# Swapping side chains on a minibinder for a heavy-metal-associated domain

A lone histidine sits in a loop of the target, a heavy-metal-associated domain-containing protein from Flavobacteriaceae. The binding site runs from it across neighboring strands to the target's N-terminal tail. All structures and binding effects here are computed, and none has been tested experimentally.

Target: MSFLSENVIPGNYGKKFTTDAKHPDEFKQIEENLMKLDGVKDVMFENGSKPTVFVIHTNKVVTVKAIEDKVKELELHAVPTGPFFPLA

Starting binder: HSERYERMFEEIYRMMARYEGTPEGREFMRQFMDQYRAIQEMGRGMSEEEFERIMEQFMQDRFEDMREFEEEMREMEARRRRRQ

Folding the sequences together gives this model.
Amino acid sequence: MSFLSENVIPGNYGKKFTTDAKHPDEFKQIEENLMKLDGVKDVMFENGSKPTVFVIHTNKVVTVKAIEDKVKELELHAVPTGPFFPLA
Amino acid sequence: HSERYERMFEEIYRMMARYEGTPEGREFMRQFMDQYRAIQEMGRGMSEEEFERIMEQFMQDRFEDMREFEEEMREMEARRRRRQ
Repeated sequence: MSFLSENVIPGNYGKKFTTDAKHPDEFKQIEENLMKLDGVKDVMFENGSKPTVFVIHTNKVVTVKAIEDKVKELELHAVPTGPFFPLA
Repeated sequence: HSERYERMFEEIYRMMARYEGTPEGREFMRQFMDQYRAIQEMGRGMSEEEFERIMEQFMQDRFEDMREFEEEMREMEARRRRRQ
């Protein structure tokens, strides 16, 4: 039903998120927790970005809310930034 | 003495309010407000310049998403009218 970019990330798309995570241990925790979501294929952190940005690649539909909630489980925050983009 | 992102917030909020009678519009509004609050919490650890830049980018992104949402809602309504 919804094609809103903020609600749903299509399969085979990438989406960037800004996070208040700052330490490698937090990056690893976010990656591990997000990899539990069905449809999350990869999680990659951008080197040296301030604030920290990570990119998710999907292979199935994933909701933005599911991603935000998984990061909240770690007492951290993530918000979407920029458009989602098709994977080559 | 309003920040640029505050004026963008007001505009997006008015656009969202037009659709609050729909489940899609209510979900968009809920996610927008949750994300806005999250950025405010993240901003406690940022310089004012970083916070304003992140908030302006957020508002630009949400404005573009709101424009896409409005297009989708218009298309859905047009299709319903053809079936009538």

The 84-residue binder meets the site with its second and third helices. Each design is made from, and compared with, the best so far: the current lead.

## F28H

Q: Does F28H outperform the starting binder?

A: No, it is predicted to underperform. In helix 2, Phe28 only grazes the target's Leu4. Histidine leaves no reliable pose, so the more hydrophobic ring may support the binder's fold.

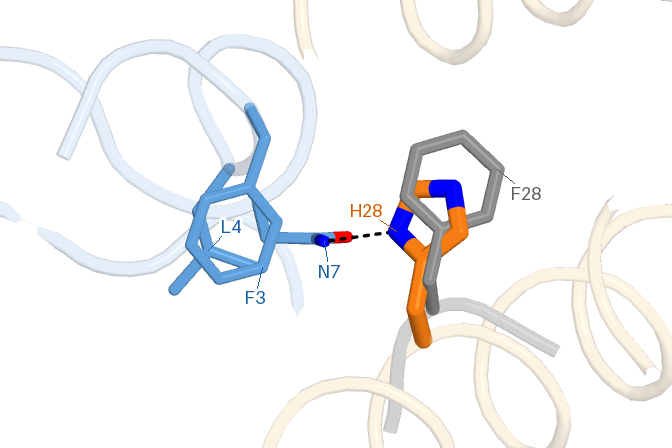
F28H near target Phe3, Leu4 and Asn7, with the old side chain gray, the new orange and target residues blue. The close-ups each come from a single predicted structure, whose polar contacts are dashed; a bond that most other predictions lack is treated as absent in the text.

## R30Y

Q: Does R30Y bind more tightly or more loosely?

A: Much more loosely, the prediction says, with no dependable pose. Arg30, in helix 2, has no lasting target contact, so contacts do not explain this.

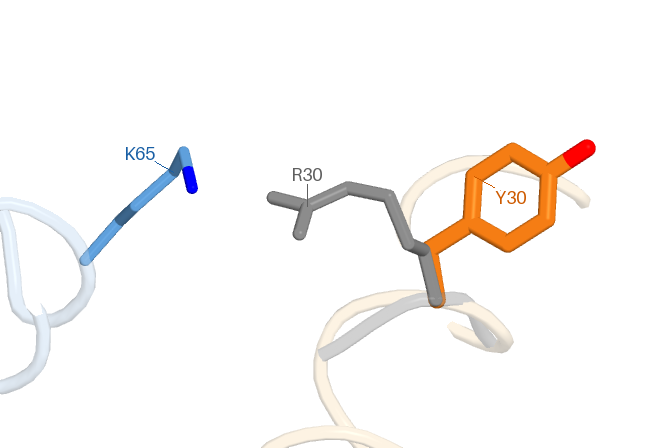
R30Y laid onto the earlier pose, near target Lys65.

## M29R

Q: Following M29R, how does binding compare?

A: It is predicted to be far better, making this the current lead. Neither residue at this helix 2 position steadily touches the target. The binder's Phe28 and Phe69 gain packing against target Phe3, suggesting an indirect benefit.

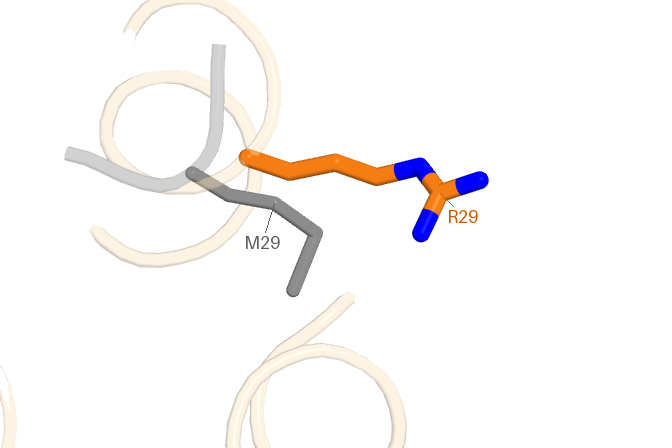
M29R, with no target residue close enough to draw.

## Q35M

Q: Does Q35M outperform the current lead?

A: No, it falls far short in the prediction, and its placement is uncertain. Gln35, in helix 2, hydrogen-bonds to the target's Glu68 and rests on its Pro80. Methionine cannot donate that bond, a likely cause.

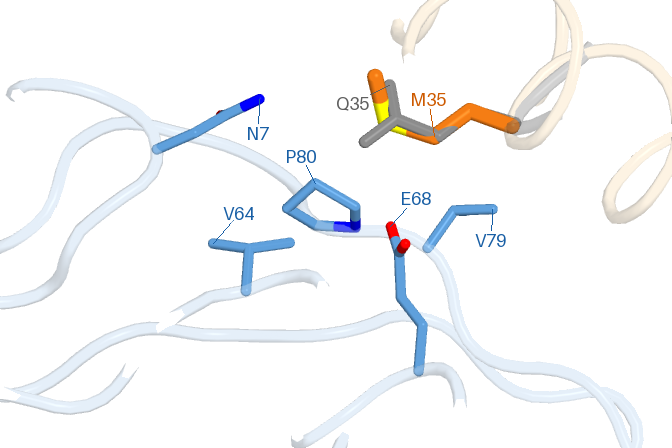
Q35M laid onto the earlier pose, near target Glu68, Val79 and Pro80.

## I39H+I54Y

Q: Is binding tighter or looser with I39H+I54Y?

A: Much looser, as modelled, without a trustworthy pose. Ile39 in helix 2 packs against target Val79, and Ile54 in helix 3 against target Thr18 and Pro51. Polar rings may fit these snug spots poorly, but neither swap can be blamed individually.

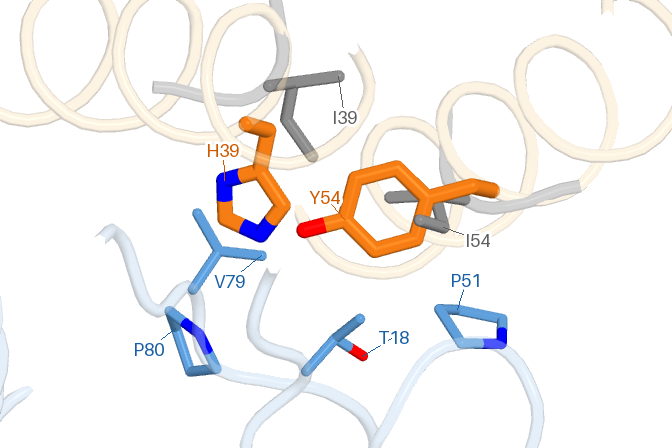
I39H+I54Y laid onto the earlier pose, near target Thr18, Pro51 and Val79.

## Q57L

Q: How does the binder fare after Q57L?

A: Its predicted binding is far worse, and no convincing pose emerges. Gln57, in helix 3, just brushes target Thr81. Leucine's branched shape may be awkward here, though so faint a contact explains little.

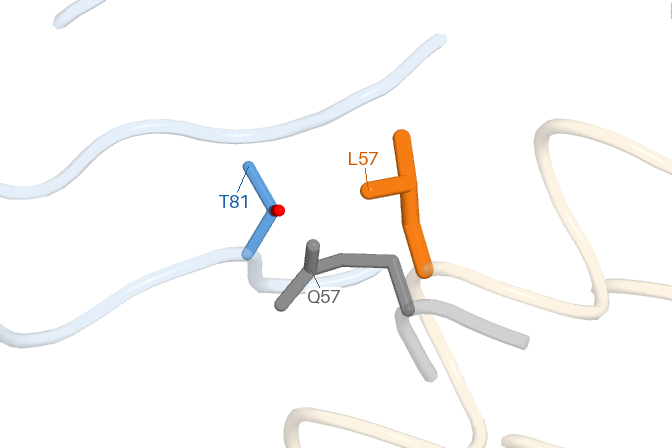
Q57L beside target Thr81.

## E41N

Q: Does E41N beat the current lead?

A: No, it is expected to underperform. Both side chains lie against target His77 from helix 2, and the binder's Gln35 even gains contact with target Val79. Glutamate's length or charge may suit the histidine better.

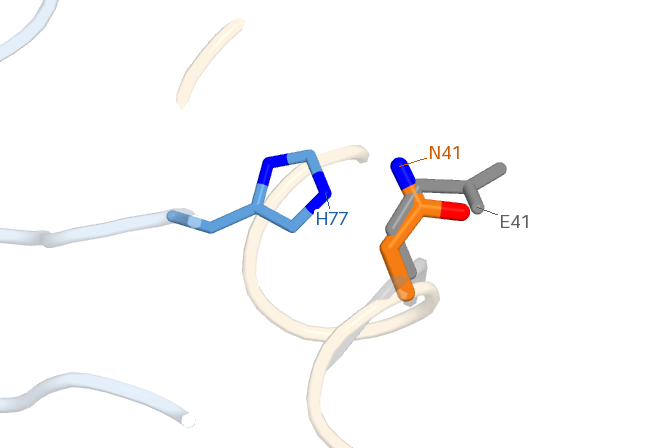
E41N beside target His77.

## D61Y

Q: Does D61Y tighten or loosen binding?

A: It loosens predicted binding greatly. Asp61, in helix 3, hydrogen-bonds to the target's Gly82 backbone. Tyrosine instead bonds to target Asn7 and leans on Lys15 and Pro80. The binder shifts, losing its Phe3 packing and one His77 contact, so the new contacts apparently cannot replace the old anchor.

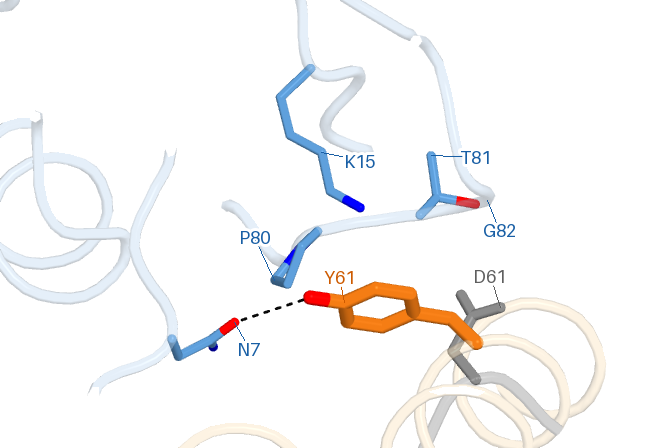
D61Y among target Asn7, Lys15, Pro80 and Gly82.

## I54L

Q: Following I54L, how does binding compare?

A: It is predicted to be better, and the swap joins M29R in the current lead. Leucine touches target Thr18 and Pro51 more lightly than isoleucine. The binder's Gln35 gains target Val79, while Phe28 leaves target Phe3. Contacts offer no clear explanation, though leucine generally favors helices more.

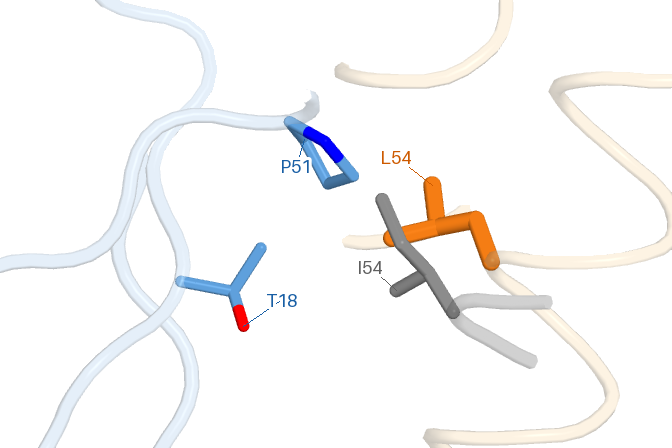
I54L beside target Thr18 and Pro51.

## D65N

Q: Does D65N outperform the current lead?

A: No, it is predicted to underperform badly. This helix 3 position moves from target Leu4 to Glu6, which also ends up near the binder's like-charged Glu68. The binder's Arg62 and Glu72 lose hydrogen bonds to the target backbone. Aspartate's charge may help keep this arrangement in place.

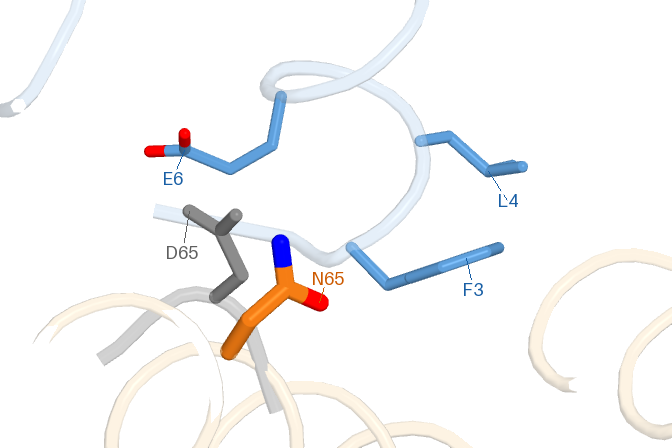
D65N near target Phe3, Leu4 and Glu6.

## D61V

Q: Is the D61V design a tighter or looser binder?

A: Far looser, by prediction. In the current lead, Asp61 hydrogen-bonds to target Thr81 and the Gly82 backbone. Valine touches both but bonds to neither. Together with tyrosine's result, this suggests a need for a compact hydrogen-bond acceptor.

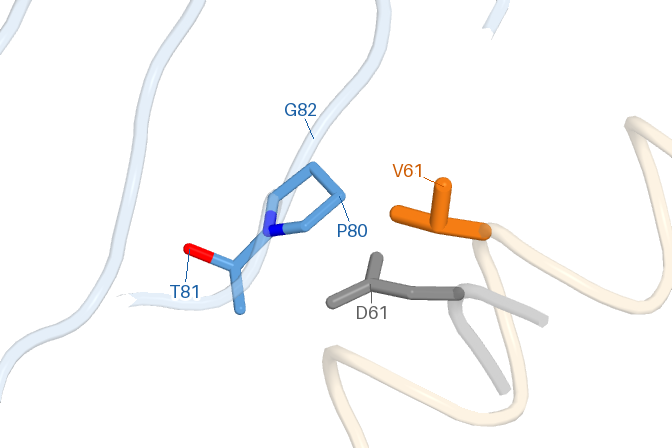
D61V near target Pro80, Thr81 and Gly82.

## R62V

Q: Where does R62V leave binding?

A: Far worse in the model. Arg62 reaches from helix 3 to hydrogen-bond with the target's Pro80 backbone. Short, nonpolar valine makes no lasting contact, and the binder's Phe69 loses target Leu4. Reach and a hydrogen-bond donor both seem valuable.

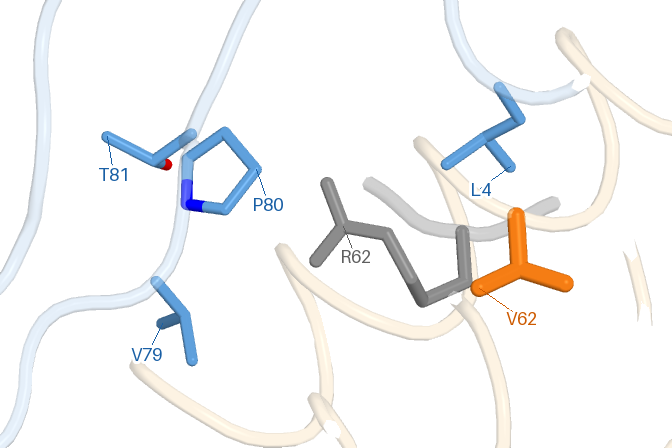
R62V near target Leu4, Val79, Pro80 and Thr81.

## E72D

Q: Does E72D improve on the current lead?

A: No, it is predicted to underperform. From helix 3, Glu72 packs along the target's tail, hydrogen-bonding to the backbone of Phe3, Leu4 and Ser5 and to the Ser5 side chain. Aspartate only touches target Ser2. It keeps the charge but is probably too short.

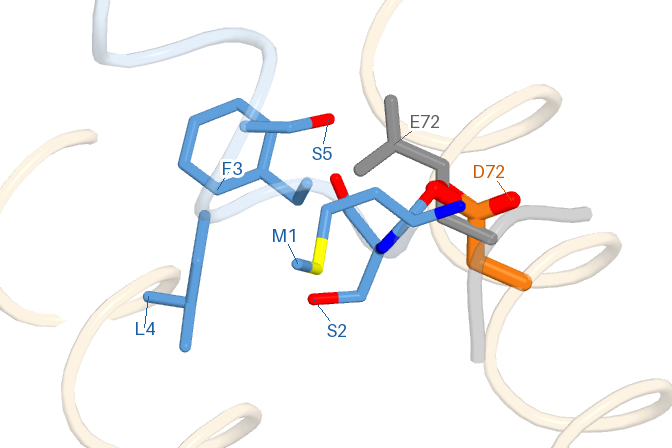
E72D beside the target's tail, Met1 to Ser5.

## E72R

Q: Does E72R bind more tightly or more loosely?

A: More loosely, as computed. Arginine hydrogen-bonds to target Ser5 and forms a salt bridge with Glu6, but gives up glutamate's backbone bonds. Backbone NH groups need an acceptor, so this position appears to require both length and a carboxylate.

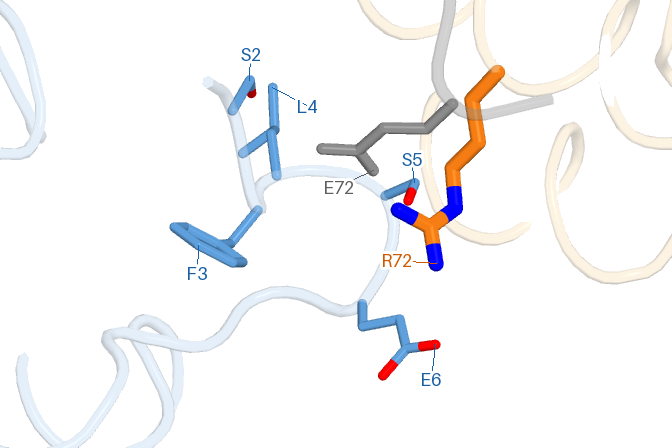
E72R beside target Ser2 through Glu6.

## Q31N+Q57M

Q: Following Q31N+Q57M, how does binding compare?

A: It is predicted to be better, and both swaps enter the current lead. In helix 2, Asn31 loses glutamine's hydrogen bond to target Asn7. Met57 spreads across target Thr18, Pro51 and Thr81, while the binder's Asp34 gains a salt bridge with target Lys65. Flexible methionine may fit where branched leucine did not, but neither swap is tested alone.

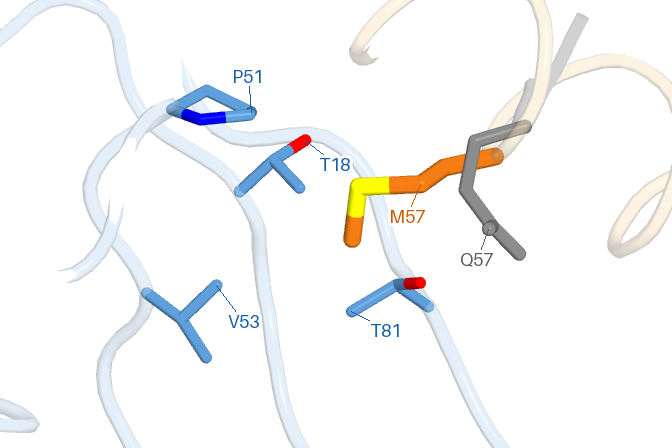
Q57M among target Thr18, Pro51, Val53 and Thr81.

## F69G

Q: Does F69G outperform the current lead?

A: No, predicted binding drops sharply. Phe69, in helix 3, packs against target Leu4 and Ser5, whereas glycine scarcely meets Phe3. The binder shifts, and its Asp34 salt bridge breaks. Losing the ring probably removes support for the tail, and glycine may also weaken the helix.

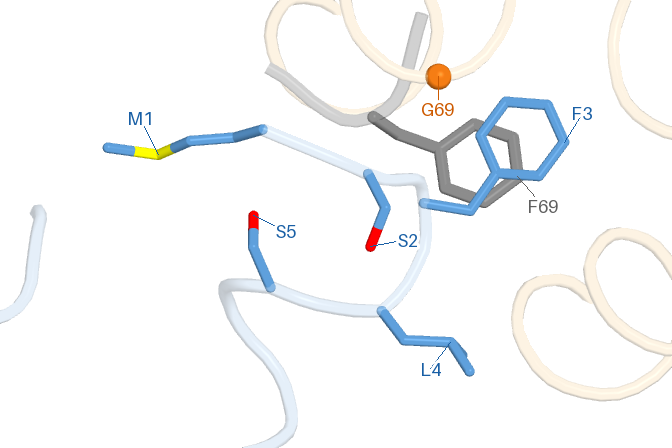
F69G near target Phe3, Leu4 and Ser5.

## The final design

The best design carries M29R+Q31N+I54L+Q57M. It has a confidently modelled interface and is predicted to bind far better than the starting binder.

Final binder: HSERYERMFEEIYRMMARYEGTPEGREFRRNFMDQYRAIQEMGRGMSEEEFERLMEMFMQDRFEDMREFEEEMREMEARRRRRQ

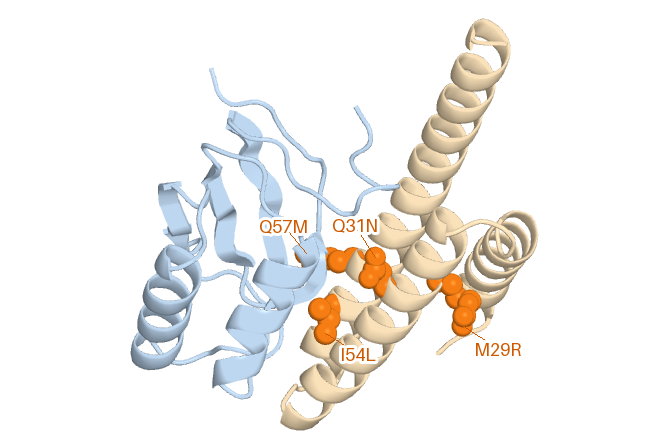
The final complex, target pale blue and binder pale orange, with changed side chains as orange spheres.

## What this target wants

The predictions favor polar anchors with the right reach: the binder's Gln35 for target Glu68, Asp61 for Thr81 and Gly82, Arg62 for the Pro80 backbone, and Glu72 for the tail's backbone. They also favor keeping the binder's Glu41 beside target His77 and Asp65 beside target Leu4.

Hydrophobic packing fills out the modelled interface, with the binder's Ile39 on Val79, Met42 around Thr18 and His77, Leu54 and Met57 over Thr18 and Pro51, and Phe69 on Leu4. Binder residues with little or no contact matter too, with Phe28, Arg29 and Arg30 all preferred.

The predictions argue against shortening the anchors, trading their hydrogen bonds for hydrophobic contact, or reversing the charge at binder position 72. They also disfavor leucine at 57, glycine at 69, and paired polar rings at 39 and 54.